# Nanobody mutations at the interface with RaiA

The target was the ribosome-associated translation inhibitor RaiA from Gemmatimonadota: MDVPPEIAFRGLEPTDALKSRILEGIDDLEEVHSRMVSCRVVVEDTTPGRTSGKVFRVRVDVGIPGNSLVVDWKPETDDDVVDADQAIRNAFSVARRRLRKAGEKTRAGL

The starting nanobody, numbered sequentially along its chain, was: QVQLQESGGGLVQAGGSLRLSCAASGNTESINIMGWYRQAPGKEREFVAAIFKNGYELYADSVKGRFTISRDNAKNTVYLQMNSLKPEDTAVYYCASTRRKYWGQGTQVTVSS

All structures and binding effects described here came from computation, not from measurement.

## CDR2 and CDR3 facing the target

The first candidate combined p.Lys53Arg and p.Leu58Glu in CDR2 with p.Arg99Ser in CDR3. As a result, predicted affinity was gained. The starting nanobody could not be placed reliably on RaiA, but this one could. Its Glu58 lay against target Lys19 and Leu23, forming a salt bridge with the lysine, and its Ser99 made hydrogen bonds, including through the backbone, to target Asp27. Binder Arg53 found no consistent partner. No mutation could be credited alone, and all three were carried forward in the running best.

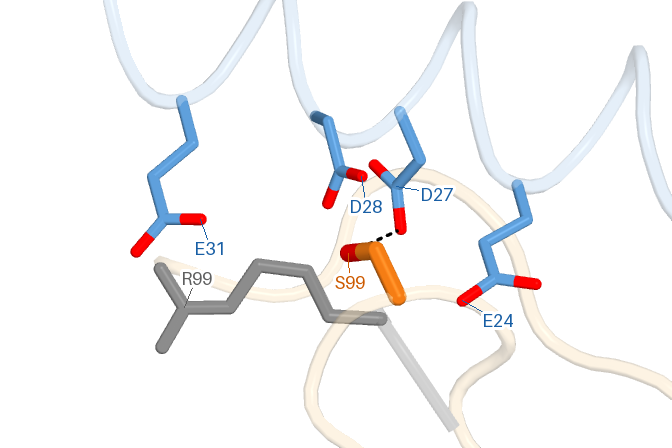
The p.Arg99Ser site, with the old side chain in gray, the new one in orange, and target Glu24, Asp27, Asp28 and Glu31 in blue. Each close-up shows one of several predicted models, with close polar atoms joined by dashes; the text counts only contacts that most of the models share.

The next candidate carried p.Tyr56Trp. In a word, the prediction was worse. Binder Tyr56 had rested on target Pro4 and Pro5, a common pairing of aromatic and proline rings. With tryptophan, no dependable binding mode emerged, suggesting that the larger ring fitted this loop poorly.

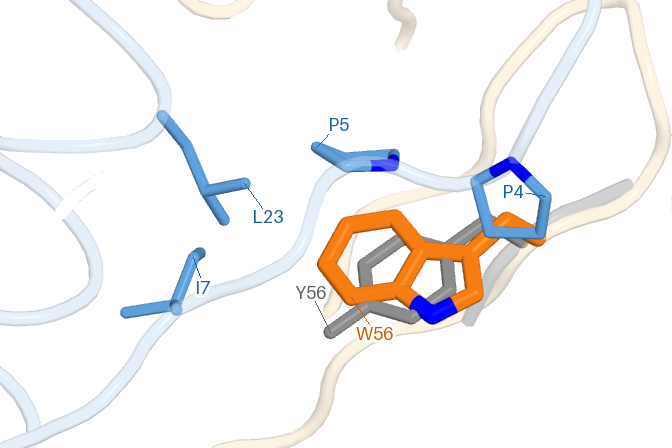
The p.Tyr56Trp site beside target Pro4, Pro5, Ile7 and Leu23.

## CDR1 and CDR3 along the acidic helix

Swapping in p.Ile33Leu, p.Ser97Pro and p.Arg100Ile left an about equally good binder in the model, and the running best stood. Binder Leu33 kept isoleucine's contact with target Asp27 and also reached target Leu23. Binder Pro97 gave up serine's faint contact with that aspartate, while position 100 stayed unengaged. These small differences were consistent with the neutral outcome.

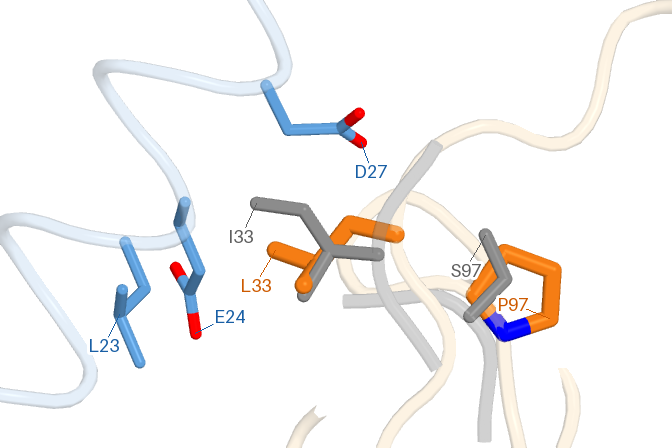
The p.Ile33Leu and p.Ser97Pro sites with target Leu23, Glu24 and Asp27.

With p.Glu29Ser, p.Asn32Phe and p.Glu58Leu included, the binder was predicted to track the running best closely, and the set was not kept. Binder position 29 had no stable contact in either form. At position 32, a hydrogen bond to target Glu30 gave way to packing against target Met1 and Glu30. Binder Leu58 lost the salt bridge but still lay on target Lys19 and Leu23, so the charge pair appeared dispensable, at least in this combination.

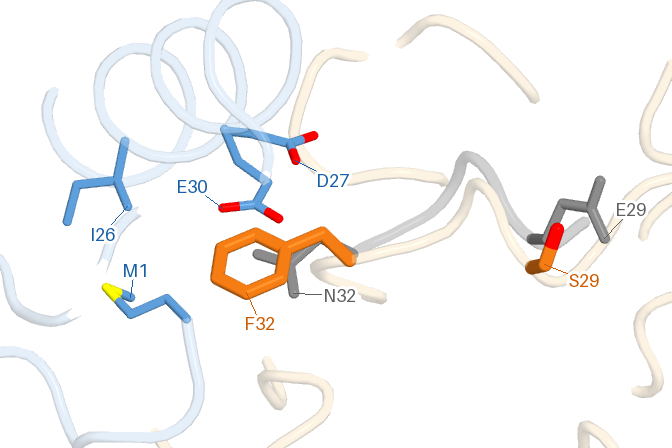
The p.Asn32Phe and p.Glu29Ser sites with target Met1, Ile26, Asp27 and Glu30.

The p.Asn32Ala variant was expected to bind about equally well and was also set aside. Binder Ala32 touched target Glu30 where asparagine had hydrogen-bonded to it. That bond therefore seemed to offer little over simple packing.

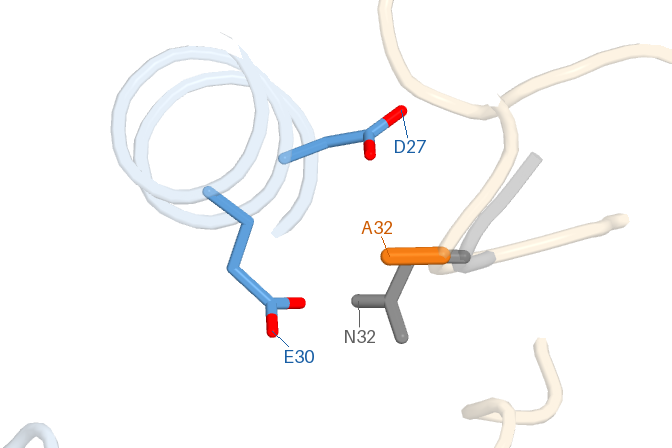
The p.Asn32Ala site beside target Asp27 and Glu30.

Under p.Arg100Pro, predicted binding was severely impaired. Binder Arg100 had made no lasting contact with RaiA, so the contacts did not explain why the variant could no longer be positioned with confidence. Proline restricts the backbone and removes its amide hydrogen, which may have distorted CDR3 next to binder Ser99.

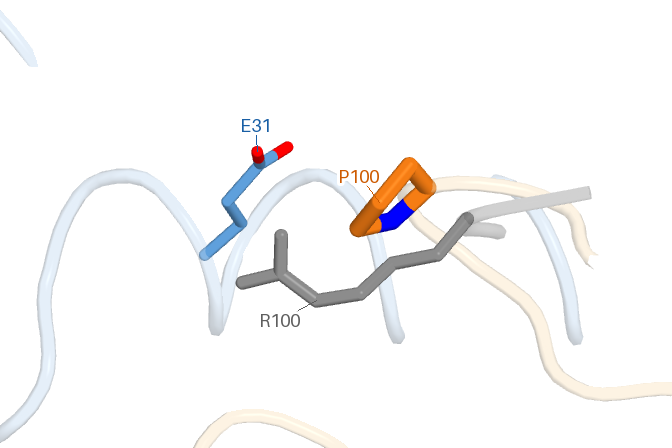
The p.Arg100Pro site with target Glu31.

## CDR2 and the target's N-terminal loop

As a result of p.Ile33Asn, p.Asn54Gly and p.Tyr56Arg together, much predicted affinity was lost. In the running best, binder Ile33 leaned on target Asp27, binder Asn54 hydrogen-bonded to the backbone of target Met1 and Val3, and binder Tyr56 covered target Pro4 and Pro5. The candidate changed the chemistry at each site and yielded no reliable complex, leaving the blame unassigned.

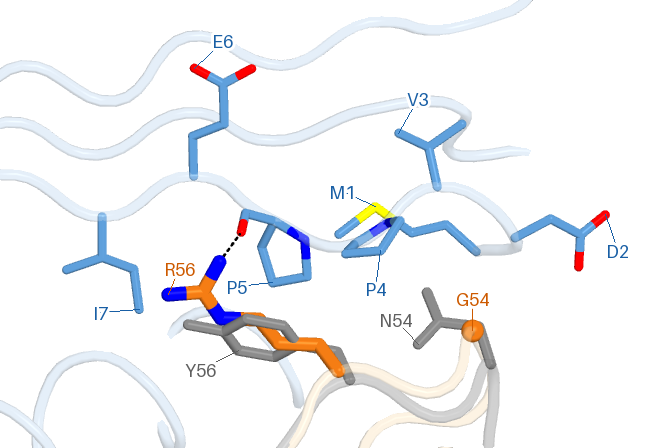
The p.Tyr56Arg and p.Asn54Gly sites along target residues Met1 to Ile7.

Another candidate combined p.Asn54Leu, p.Tyr59Glu and p.Arg100Asn. The computed verdict, in a word, was worse. Its placement on RaiA was uncertain. Leucine has no polar side-chain group with which to copy the bonds from binder Asn54 to the target backbone, a plausible cost. Binder Tyr59 had formed a backbone hydrogen bond with target Lys19, which glutamate might have disturbed indirectly, whereas binder Arg100 had no regular contact to lose.

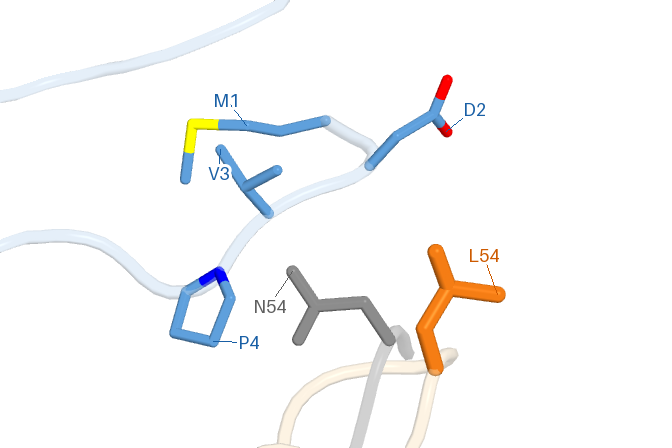
The p.Asn54Leu site beside target Met1, Asp2, Val3 and Pro4.

Swapping in p.Asn32Lys, p.Tyr56Leu and p.Thr98Tyr left a far weaker predicted binder, with no well-defined orientation. Losing the hydrogen bond from binder Asn32 to target Glu30 had been tolerated before. More likely, leucine was a poor substitute for the ring on the target prolines, or tyrosine was too bulky where binder Thr98 had grazed target Leu23, Glu24 and Asp27. The candidate did not separate these possibilities.

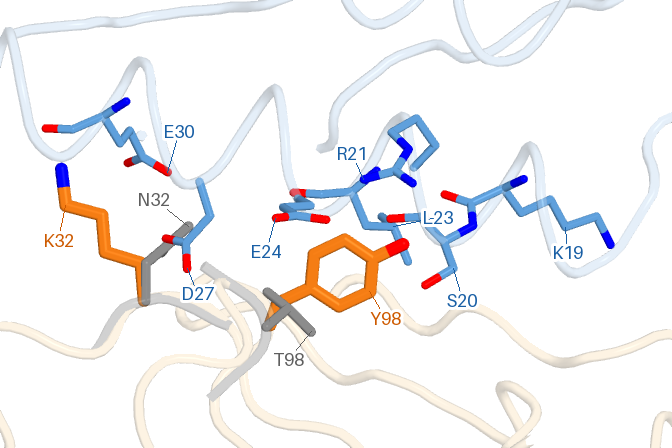
The p.Thr98Tyr and p.Asn32Lys sites, with the variant laid onto the earlier design's pose, near target Leu23, Glu24, Asp27 and Glu30.

## Around target Leu23 and Asp27

With p.Thr98Ala alone, the binder was predicted to outbind the running best by a wide margin, and the mutation was carried forward. Where threonine had only brushed the helix, binder Ala98 settled against target Leu23 and Asp27. Other residues gained too: binder Ile33 added packing on target Ile26 and a backbone hydrogen bond to target Asp27, and binder Arg100 hydrogen-bonded to target Ser20. Trimming a branched side chain apparently let the surrounding loops seat more closely.

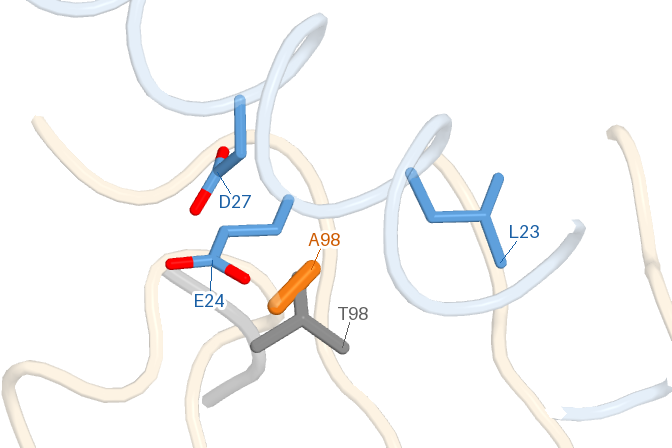
The p.Thr98Ala site beside target Leu23, Glu24 and Asp27.

The variant with p.Asn32Lys, p.Phe52Ile and p.Asn54Arg was expected to bind far worse. Binder Phe52 had spanned a hydrophobic patch of target Met1, Pro5, Leu23 and Ile26, of which isoleucine reached only the proline. Binder Arg54 lost asparagine's bonds to the backbone of target Met1 and Val3, while binder Lys32 still rested on target Glu30. The contacts thus pointed to the CDR2 mutations without distinguishing between them.

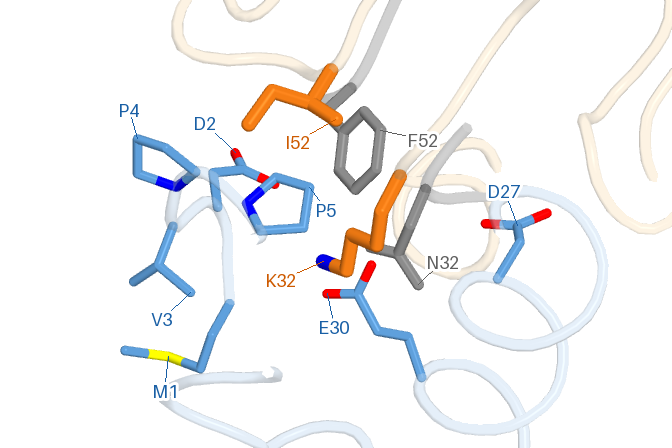
The p.Phe52Ile and p.Asn32Lys sites with target Met1 to Pro5, Asp27 and Glu30.

Under p.Thr28Ile, p.Ile33Val and p.Arg100Gly, modelled binding was improved, and this candidate became the running best. Binder position 28 remained unengaged. Binder Val33 kept the packing and backbone bond at target Asp27 but no longer reached target Ile26. Removing binder Arg100 sacrificed its hydrogen bond to target Ser20 and its packing and salt bridge with target Glu24, yet also took a positive charge away from target Arg21. Meanwhile, binder Arg53 gained a salt bridge to target Glu30, and binder Ser99 came against target Asp28. Less repulsion and a better fit may have outweighed the losses, although no mutation was tested alone.

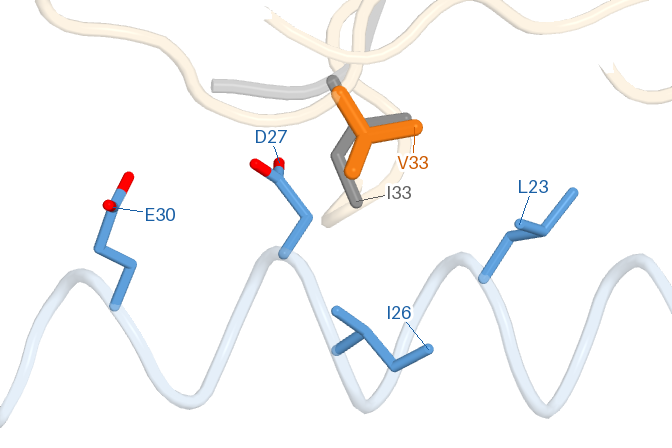
The p.Ile33Val site with target Leu23, Ile26, Asp27 and Glu30.

As a result of p.Val33Ala, predicted affinity fell sharply. Binder Val33 had supplied packing and a backbone hydrogen bond at target Asp27, and with alanine no convincing complex formed. Isoleucine, leucine and valine had all been accommodated here, so a lone methyl group was probably too small to support the contact or the loop's shape.

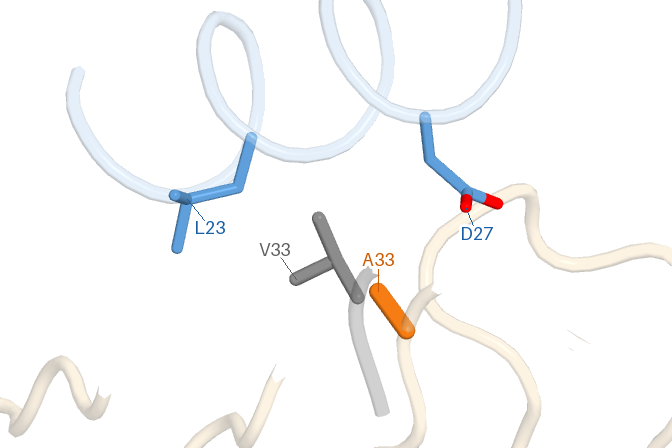
The p.Val33Ala site beside target Leu23 and Asp27.

## CDR3 and its neighbouring loops

The following candidate brought together p.Val33Pro, p.Glu58Gln and p.Ser99Phe. In brief, the prediction was far worse. No binding geometry could be trusted, so only the old contacts offered clues. Proline could have broken the backbone bond between binder position 33 and target Asp27, and glutamine lacked the charge to pair with target Lys19. Phenylalanine put a large nonpolar ring where binder Ser99 had hydrogen-bonded to target Asp27 and Glu31.

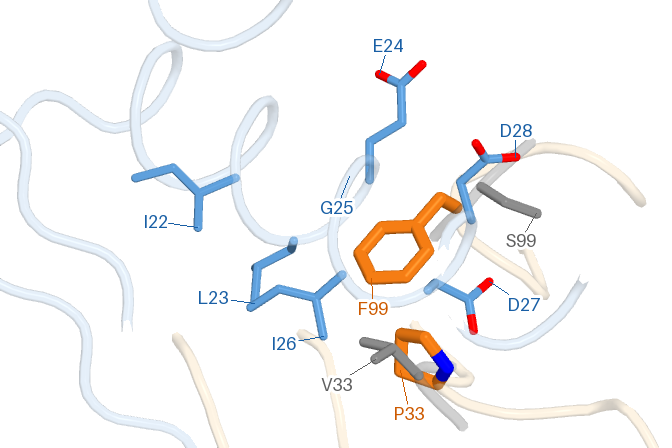
The p.Ser99Phe and p.Val33Pro sites, with the variant laid onto the earlier design's pose, along target Ile22 to Asp28.

Swapping in p.Asn54Trp, p.Glu58Gln and p.Ala98Arg left a much weaker binder in the model. The nanobody shifted on RaiA and made new contacts. Its Trp54 lay over target Met1, Val3, Pro4 and Pro5 instead of bonding to the backbone, and its Gln58 left target Lys19 and Leu23 to hydrogen-bond with target Ser20 and Glu24. Its Arg98 touched target Glu24 and formed salt bridges with target Asp27 and Asp28. Binder Asn32 and Arg53 also found new hydrogen bonds.

However, the backbone bonds joining binder positions 32, 33 and 98 to target Asp27 disappeared. The new salt bridges and packing apparently could not make up for that close fit.

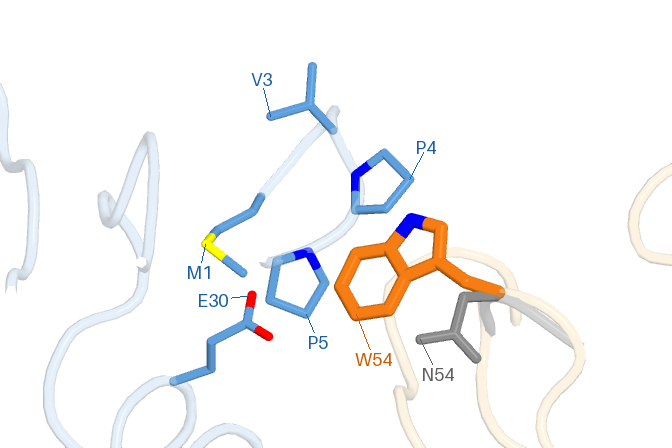
The p.Asn54Trp site, with the old binder laid onto the new pose, near target Met1, Val3, Pro4, Pro5 and Glu30.

With p.Ser97His included, the binder was expected to fall far short of the running best. Binder Ser97 had only skimmed target Asp27, so its contacts did little to explain why the variant lacked a settled position. Since proline had been tolerated here in an earlier combination, the bulkier histidine may have crowded CDR3 or the target helix.

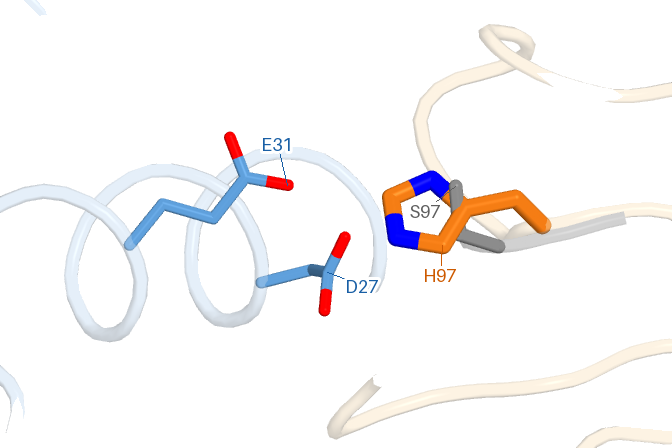
The p.Ser97His site with target Asp27 and Glu31.

The variant carrying p.Phe52Trp, p.Tyr56Ile and p.Ser99Arg was predicted to bind far worse and could not be placed securely. Tryptophan may have overfilled the patch covered by binder Phe52, and isoleucine removed the ring lying on target Pro4 and Pro5. Arginine matched the charge needs of target Asp27, Asp28 and Glu31, but may have been too long for the space serine occupied. Their separate effects remained unknown.

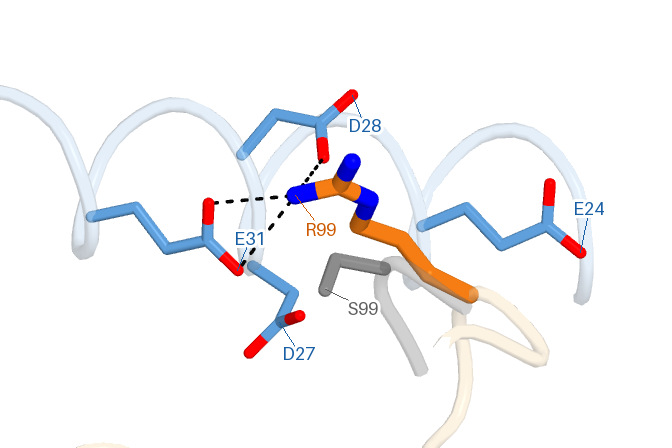
The p.Ser99Arg site with target Glu24, Asp27, Asp28 and Glu31.

## The whole interface

The best design overall carried p.Thr28Ile, p.Ile33Val, p.Lys53Arg, p.Leu58Glu, p.Thr98Ala, p.Arg99Ser and p.Arg100Gly. It had a confidently modelled interface and was predicted to bind far better than the starting nanobody.

Its sequence was: QVQLQESGGGLVQAGGSLRLSCAASGNIESINVMGWYRQAPGKEREFVAAIFRNGYEEYADSVKGRFTISRDNAKNTVYLQMNSLKPEDTAVYYCASASGKYWGQGTQVTVSS

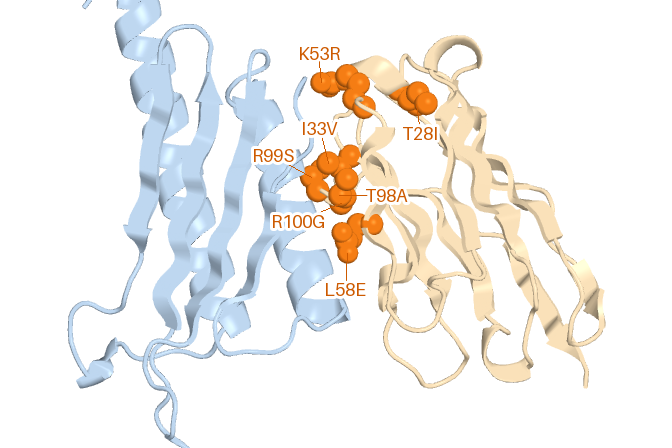
The whole final complex, with RaiA in pale blue, the nanobody in pale orange and the side chains that differ from the start as orange spheres.

The predictions favored a close approach to target Asp27, held by backbone hydrogen bonds at binder positions 32, 33, 98 and 99. Alanine at 98 gave the clearest individual gain. It was accompanied by a small polar serine at 99 and a medium aliphatic side chain at 33, while position 32 accepted varied side chains.

In CDR2, the predictions favored keeping Phe52 on the target's hydrophobic patch, Asn54 against its N-terminal backbone and Tyr56 on its prolines. Binder Arg53 and Glu58 complemented target Glu30 and Lys19, though neither salt bridge was shown to be essential. In the framework, binder Phe47 lay on target Ser20 and Leu23, binder Ala60 and Asp61 met target Asp16, and binder Asp61 also paired with target Lys19.

Single mutations argued against alanine at binder position 33, tryptophan at 56, histidine at 97 and proline at 100. With less certainty, because the mutations came in groups, the predictions also disfavored replacing binder Phe52 or Asn54 and placing bulky side chains at 98 or 99, even when their charge suited the acidic helix.